The target is the probable DNA replication complex GINS protein PSF1 (gins1) from Dictyostelium discoideum.

Target sequence: MFTKTAIELIKELRGTDSIPHYNDTSIKATIDEMIALYEDLIKTITEHKEQKKEPFYLQHAITFHNSINRDKRCILAYLNERLNRIKEYRWSSGQSLLPDQLKERLSQNEIQFFSEYDKILTEYNSKVGLDLTIDPQPPKELYIEVRVIKELGEVVLNSGCTVNLNLNTTHFLKRSDITNLVKNGSLEHII

Starting antibody Fv, numbered sequentially along each chain: VH: QVQLVQSGAEVKKPGASVKVSCKAFGYTFTGYSMHWVRQAPGQGLEWVGWIYPNSGGTKYAQKFQGRVTMTRDTSISTAYMELSRLRSDDTAVYYCARQVWGYRNAGFYFDYWGQGTMVTVSS VL: DIQMTQSPSSVSASVGDRVTIACRASQDIGNWLNWYQQRPGKAPQLLIYKASSLESGVPSRFSGSGSGTDFTLTINSLQPEDFATYYCQQYYSNPWTFGGGTKLEIK

In silico complex, binder last:
Amino acid sequence: MFTKTAIELIKELRGTDSIPHYNDTSIKATIDEMIALYEDLIKTITEHKEQKKEPFYLQHAITFHNSINRDKRCILAYLNERLNRIKEYRWSSGQSLLPDQLKERLSQNEIQFFSEYDKILTEYNSKVGLDLTIDPQPPKELYIEVRVIKELGEVVLNSGCTVNLNLNTTHFLKRSDITNLVKNGSLEHII
Amino acid sequence: QVQLVQSGAEVKKPGASVKVSCKAFGYTFTGYSMHWVRQAPGQGLEWVGWIYPNSGGTKYAQKFQGRVTMTRDTSISTAYMELSRLRSDDTAVYYCARQVWGYRNAGFYFDYWGQGTMVTVSS
Amino acid sequence: DIQMTQSPSSVSASVGDRVTIACRASQDIGNWLNWYQQRPGKAPQLLIYKASSLESGVPSRFSGSGSGTDFTLTINSLQPEDFATYYCQQYYSNPWTFGGGTKLEIK
């Protein structure tokens, strides 16, 4: 039965509110099925050129073509939904790092995707002067003194204020405005 | 309603093996990792390892590596933990627990636990 | 392995009291910490995830705070059902480790 493995990939994903372990085995099996279907399609077309068996030739070719496309769509949907869940996790966690247990669930490409996505978010948050993904927490101290470790230049804080965060300068800033900058190493809390 | 039901208490002699079962109800068994956590009498919780039911993939705490085997039967939604070469310090309640990675709330925790299986190792 | 140290190991309190339980990690774990409640003879139940987020159905008298290495669980206005053992648990790295527990007893 064509496309069964591909359909089970989607069912695995829809059967959980979590990110399941990357199913490398089923992806490879689905790709192998697509290759076999493509070979069968080419064989069918080649044999038809010699015999002109229109009704059965066309039915077989259509079946192979549609099965290949269904397998392709299922794999792409599976991979895309996993990436969407990884992006949503980055937003909800407010953290630049993955726990080891999460890494165990992801492919190497997905781990790299998270890293690249995190870089984009971190750069954007630095330019707008706020962290769009951080959880609200009661501040332990309302204002803290920080030193700029990485050159950030002009930054707009969560409060809407603009500050110049030049390398090695010190500032007395509201903790809630800069928590992610301290966590990502751009600012250092001076005790 | 999600529920994890474990097999009954076991009494074993040192050097024997024990196999504890955990049957899952009310959710897609293959969609969540299953963890095993134990608790010696009067002691705290200790992580043993996990199994992912869909693939059968496992990871064990180093302390148990070589003595523990986790398996599952997806046709009856049941996970198993087998611990061999039992010692008296393996006496504990063994829990199965379902792991959630909630990508919307960024939660990563055990949301449902079995009732526990007491394993007593004594001569 | 990341060591999780809870203090105190036990505390006695009366209904209506406020209780604070501390948990310290041997290294920076960000906010990747959970709190569980275990009643006698029962399996643990999740109270708080991500250091400070309440699980669905958990009363608002429970709160968590902290990040990095120092975390607290606070119970405002204790109720009779709150007398149990509480565990912190880190999920920053393998192996997952639990604190030694804090037993909350009625005075």

All structures and binding effects here come from predictions of the complex, not from measurements.

Heavy-chain W101R is predicted to be strongly unfavorable for binding. In the starting design, this CDR-H3 tryptophan lies against the target's Ile19, Tyr89, Leu102, Arg105 and Leu106. The arginine variant cannot be placed reliably, so its contacts are unknown. Plausibly, a positive charge suits neither the hydrophobic residues nor the nearby Arg105. The starting design remains the baseline.

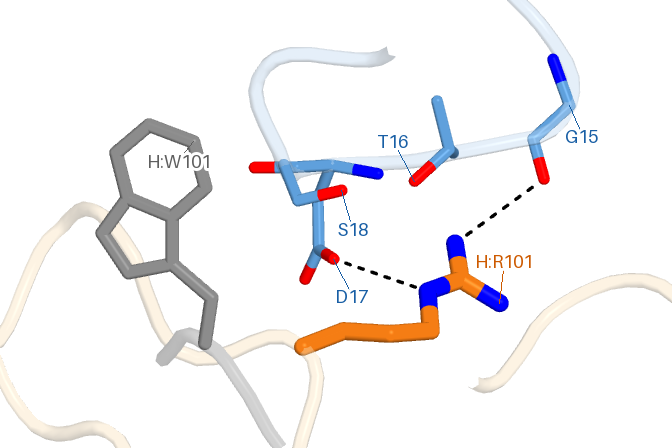
Heavy-chain W101R near target Gly15 to Ser18, with the old binder overlaid on the new pose, the old side chain in gray, the new one in orange and target residues in blue. The close-ups each come from a single predicted structure, whose polar contacts are dashed; the text goes by what most predictions agree on, which may be fewer bonds.

The light-chain S93N substitution leaves predicted affinity about where it was. Ser93 in CDR-L3 hydrogen-bonds to target Gln101 through its backbone, whereas asparagine only grazes Asp100 and Gln101. That bond appears dispensable, and the baseline keeps serine.

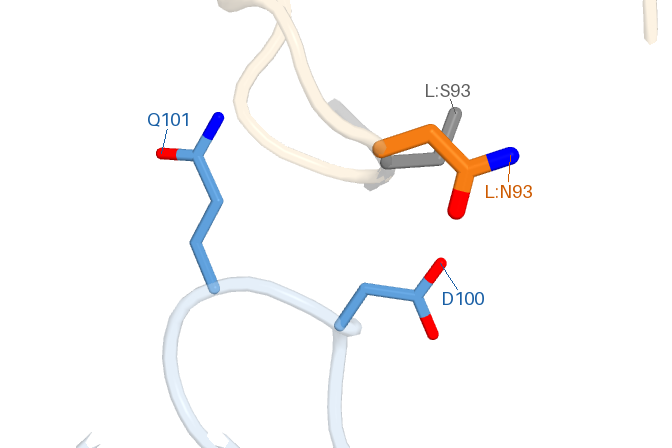
Light-chain S93N beside target Asp100 and Gln101.

Where light-chain W32Y is made, modelled affinity climbs sharply. The CDR-L1 tryptophan rests on target Leu97, Leu98 and Pro99. Tyrosine still covers Leu97 and Pro99, reaches Tyr89 and Gln95, and hydrogen-bonds to Tyr89 and the Leu97 backbone. A ring tipped with a hydroxyl seems to suit this mix of greasy surface and polar groups, even though heavy-chain contacts with target Gly15 and Thr16 are lost. This design becomes the baseline.

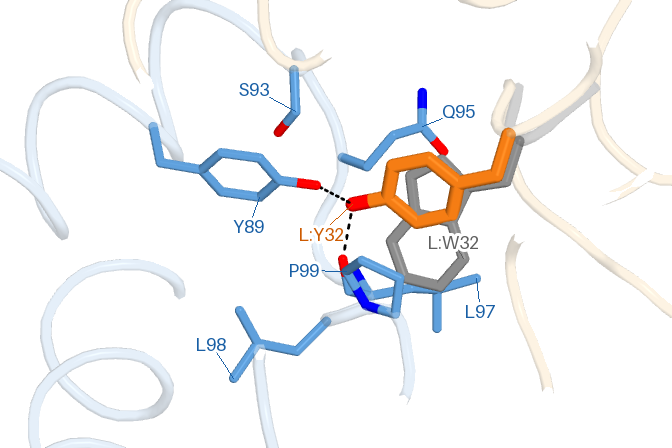
Light-chain W32Y, old binder overlaid on the new pose, with target Tyr89, Gln95, Leu97, Leu98 and Pro99.

If heavy-chain G102H is applied, binding is expected to stay flat. Gly102 in CDR-H3 only brushes target Asp17, while histidine leans against it. The added contact apparently earns little, and the substitution is not kept.

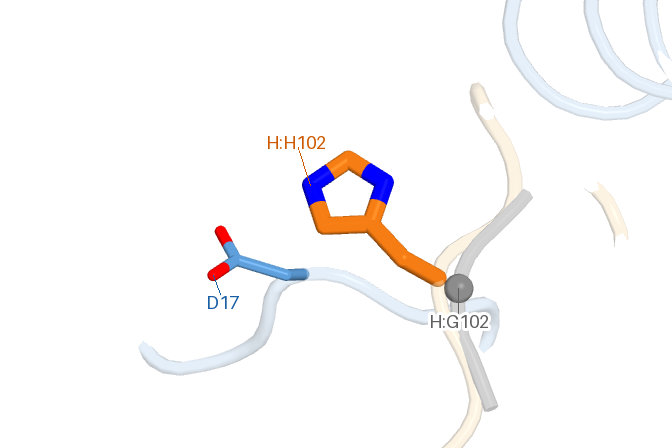
Heavy-chain G102H beside target Asp17.

The heavy-chain G102Y variant is predicted to bind about as well as the baseline. Despite its size, tyrosine makes only the same glancing contact with target Asp17, which suggests that the ring finds little to engage. Glycine stays.

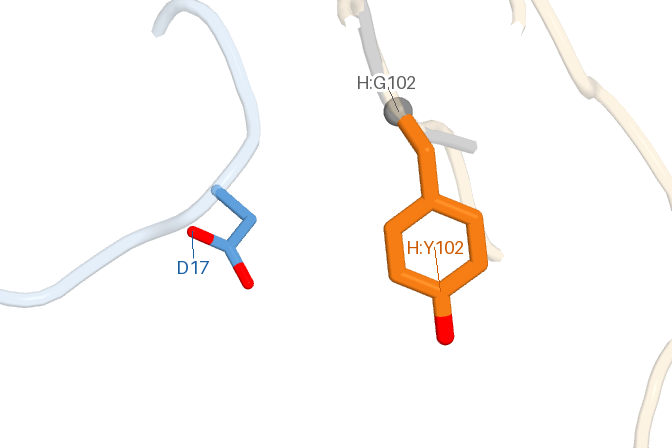
Heavy-chain G102Y beside target Asp17.

For the heavy-chain G102N variant, computed binding is essentially unchanged. Asparagine skims target Asp17, Lys150 and Asn184 without hydrogen-bonding to them. Polarity alone seems insufficient, and the baseline stands.

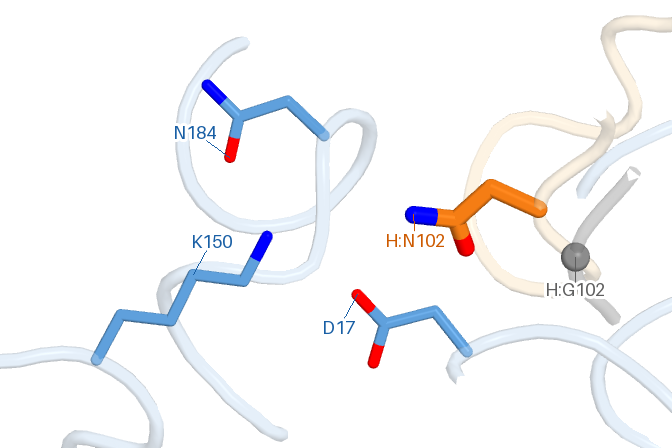
Heavy-chain G102N with target Asp17, Lys150 and Asn184.

Light-chain G30E has a strongly unfavorable effect on predicted binding. Gly30 in CDR-L1 sits at the fringe of target Gln95 and Leu97, and the glutamate design yields no trustworthy binding geometry. A long, charged side chain may crowd this spot or distort the loop carrying light-chain Tyr32, but there are no contacts to confirm either idea. It is dropped.

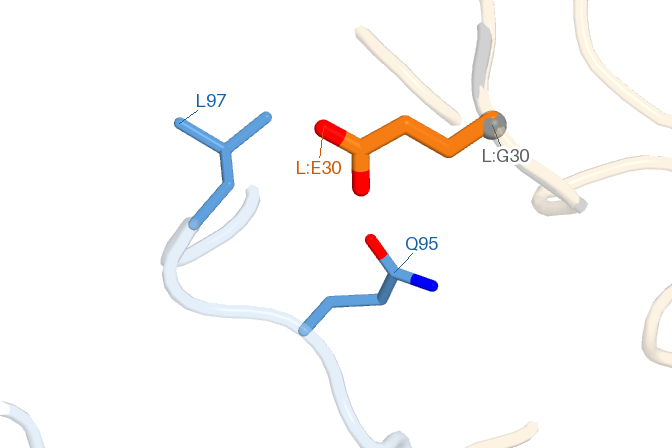
Light-chain G30E, old binder overlaid on the new pose, with target Gln95 and Leu97.

The heavy-chain G102S substitution boosts predicted affinity. Where glycine hardly reaches target Asp17, serine hydrogen-bonds to its side chain and backbone. A short hydroxyl probably has the right geometry for bonds that histidine, tyrosine and asparagine do not form. The baseline now carries this substitution along with light-chain W32Y.

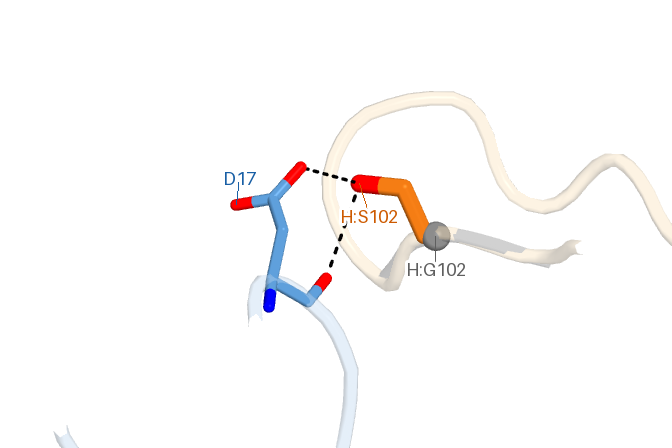
Heavy-chain G102S beside target Asp17.

Where heavy-chain W101N is combined with light-chain Y32E and W96T, modelled affinity falls steeply. Heavy-chain Asn101 hydrogen-bonds to target Ser18 and the Ile19 backbone but gives up the tryptophan's packing against Ile19 and Leu102. Light-chain Glu32 touches target Leu97 without the tyrosine's hydrogen bonds, and Thr96 in CDR-L3 scarcely reaches target Gln101, which tryptophan covered. Heavy-chain Ser102 also lets go of target Asp17. Removing so much aromatic surface is a likely cause, though no single substitution can be blamed. None is kept.

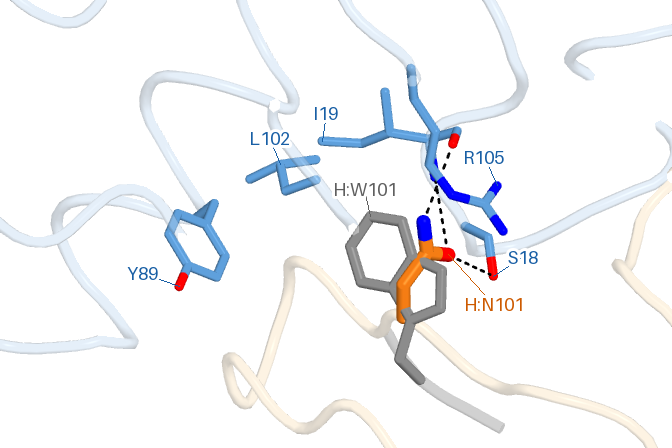
Heavy-chain W101N among target Ser18, Ile19, Tyr89, Leu102 and Arg105.

If heavy-chain W50Q and S102Y are applied with light-chain Y91G, binding is expected to go down a long way. Heavy-chain Tyr102 rests on target Asp17 without serine's hydrogen bonds, and Gln50 in CDR-H2 loses the tryptophan's faint contact with target Gln101 and Glu104. Light-chain position 91 stays marginal near target Pro99, while light-chain Asn94 loses its bonds to target Gln101 and Glu104. The removed rings may support neighboring loops, but their effects cannot be separated from the loss of serine. The baseline is unchanged.

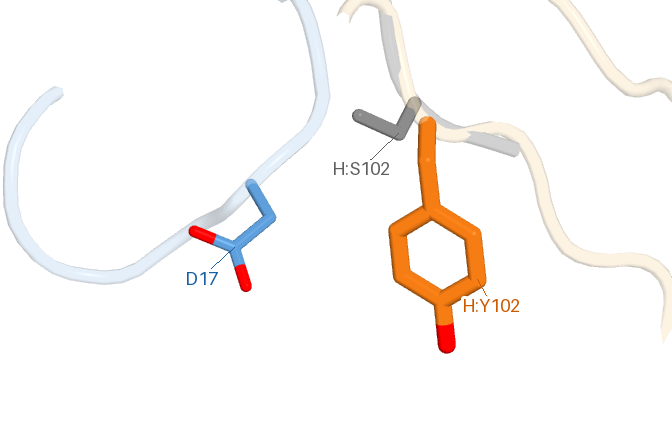
Heavy-chain S102Y, old binder overlaid on the new pose, beside target Asp17.

The design with heavy-chain S33Y and W101D plus light-chain N94Y is predicted to bind better. Heavy-chain Ser33 in CDR-H1 has no stable contact in the baseline, whereas tyrosine lies against target Gln101 and Arg105 and hydrogen-bonds to the latter. Heavy-chain Asp101 trades the tryptophan's packing for a salt bridge with target Arg105 and a hydrogen bond to Ser18. Light-chain Tyr94 keeps asparagine's bonds to target Asp100 and Glu104, loses the one to Gln101, and adds packing against Gln101 and Glu104.

Charge pairing and new aromatic contacts plausibly outweigh the losses, which include the bonds from heavy-chain Ser102 to target Asp17. The credit belongs to the set, and all three substitutions enter the baseline.

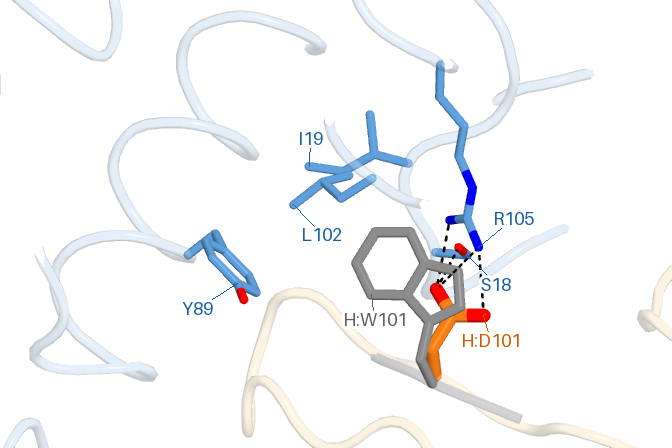
Heavy-chain W101D among target Ser18, Ile19, Tyr89, Leu102 and Arg105.

For the heavy-chain A106Q variant, computed binding deteriorates. Ala106 in CDR-H3 nestles against target Tyr89, Ser92 and Ser93, and glutamine retains only Tyr89. Its flexible polar side chain may fit this helical surface less closely, so alanine stays.

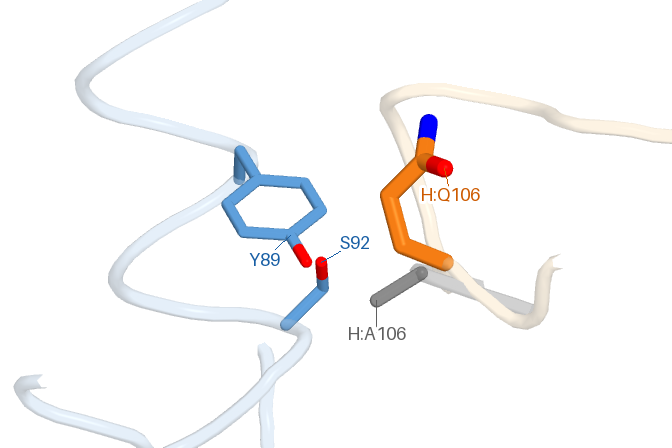
Heavy-chain A106Q, old binder overlaid on the new pose, with target Tyr89 and Ser92.

Heavy-chain A106H together with light-chain K50T is about neutral for predicted binding. Histidine preserves alanine's contacts and adds hydrogen bonds with target Tyr89 and the Ser92 backbone, so bulk alone seems not to explain the glutamine result. In CDR-L2, threonine loses lysine's bond to that same Ser92 backbone. The effects may cancel, or both may be small. Neither substitution is carried forward.

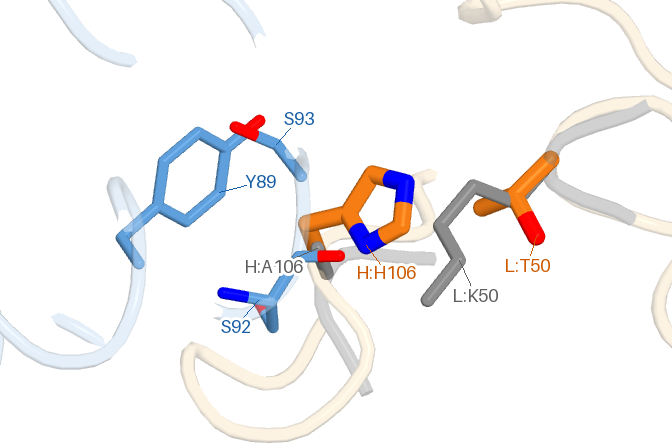
Heavy-chain A106H and light-chain K50T, old binder overlaid on the new pose, with target Tyr89, Ser92 and Ser93.

The light-chain Y92K substitution spares modelled affinity. Tyr92 in CDR-L3 spans target Leu97, Leu98 and Pro99, while lysine covers only Leu97. Both make a backbone-to-backbone hydrogen bond with target Asp100, which may matter more than the ring. The baseline keeps tyrosine.

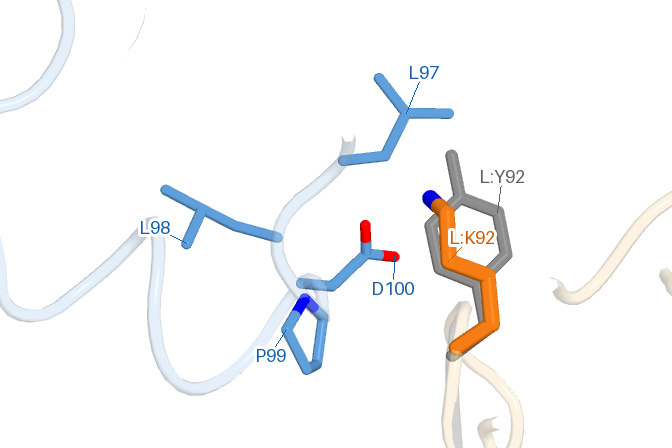
Light-chain Y92K with target Leu97, Leu98, Pro99 and Asp100.

The best design overall carries heavy-chain S33Y, W101D and G102S with light-chain W32Y and N94Y, and is predicted to bind far better than the start.

Final sequence: VH: QVQLVQSGAEVKKPGASVKVSCKAFGYTFTGYYMHWVRQAPGQGLEWVGWIYPNSGGTKYAQKFQGRVTMTRDTSISTAYMELSRLRSDDTAVYYCARQVDSYRNAGFYFDYWGQGTMVTVSS VL: DIQMTQSPSSVSASVGDRVTIACRASQDIGNYLNWYQQRPGKAPQLLIYKASSLESGVPSRFSGSGSGTDFTLTINSLQPEDFATYYCQQYYSYPWTFGGGTKLEIK

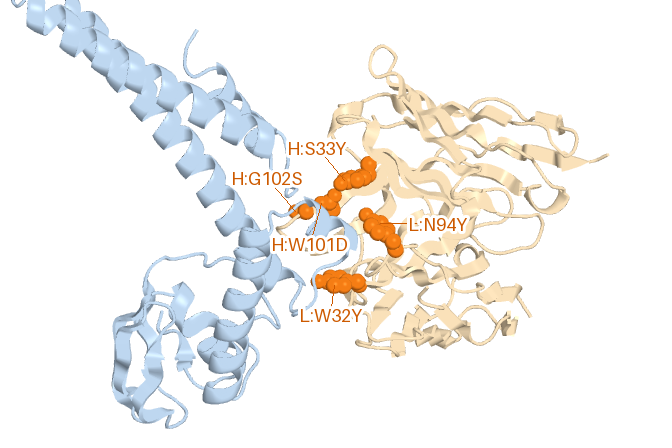
The whole final complex, with the target in pale blue, the binder in pale orange and side chains that differ from the start as orange spheres.

For this target, the predictions favor a binder that grips Asp17 to Ile19 and the helix around Tyr89 with CDR-H3, including heavy-chain Tyr103, while the light chain follows target Gln95 to Glu104. The clearest single preference is tyrosine at light-chain 32, which offers both packing and hydrogen bonds. Serine is favored at heavy-chain 102, although its bonds to target Asp17 do not persist in the final model. Around target Gln101, Glu104 and Arg105, the favored combination is aspartate at heavy-chain 101 with tyrosines at heavy-chain 33 and light-chain 94. Heavy-chain 106 should sit snugly on the helix, as alanine does, whereas light-chain 92 and 93 tolerate the substitutions tried.

The predictions argue against arginine at heavy-chain 101, glutamate in place of light-chain Gly30, glutamine at heavy-chain 106, and removing several aromatic residues in or near the interface at once.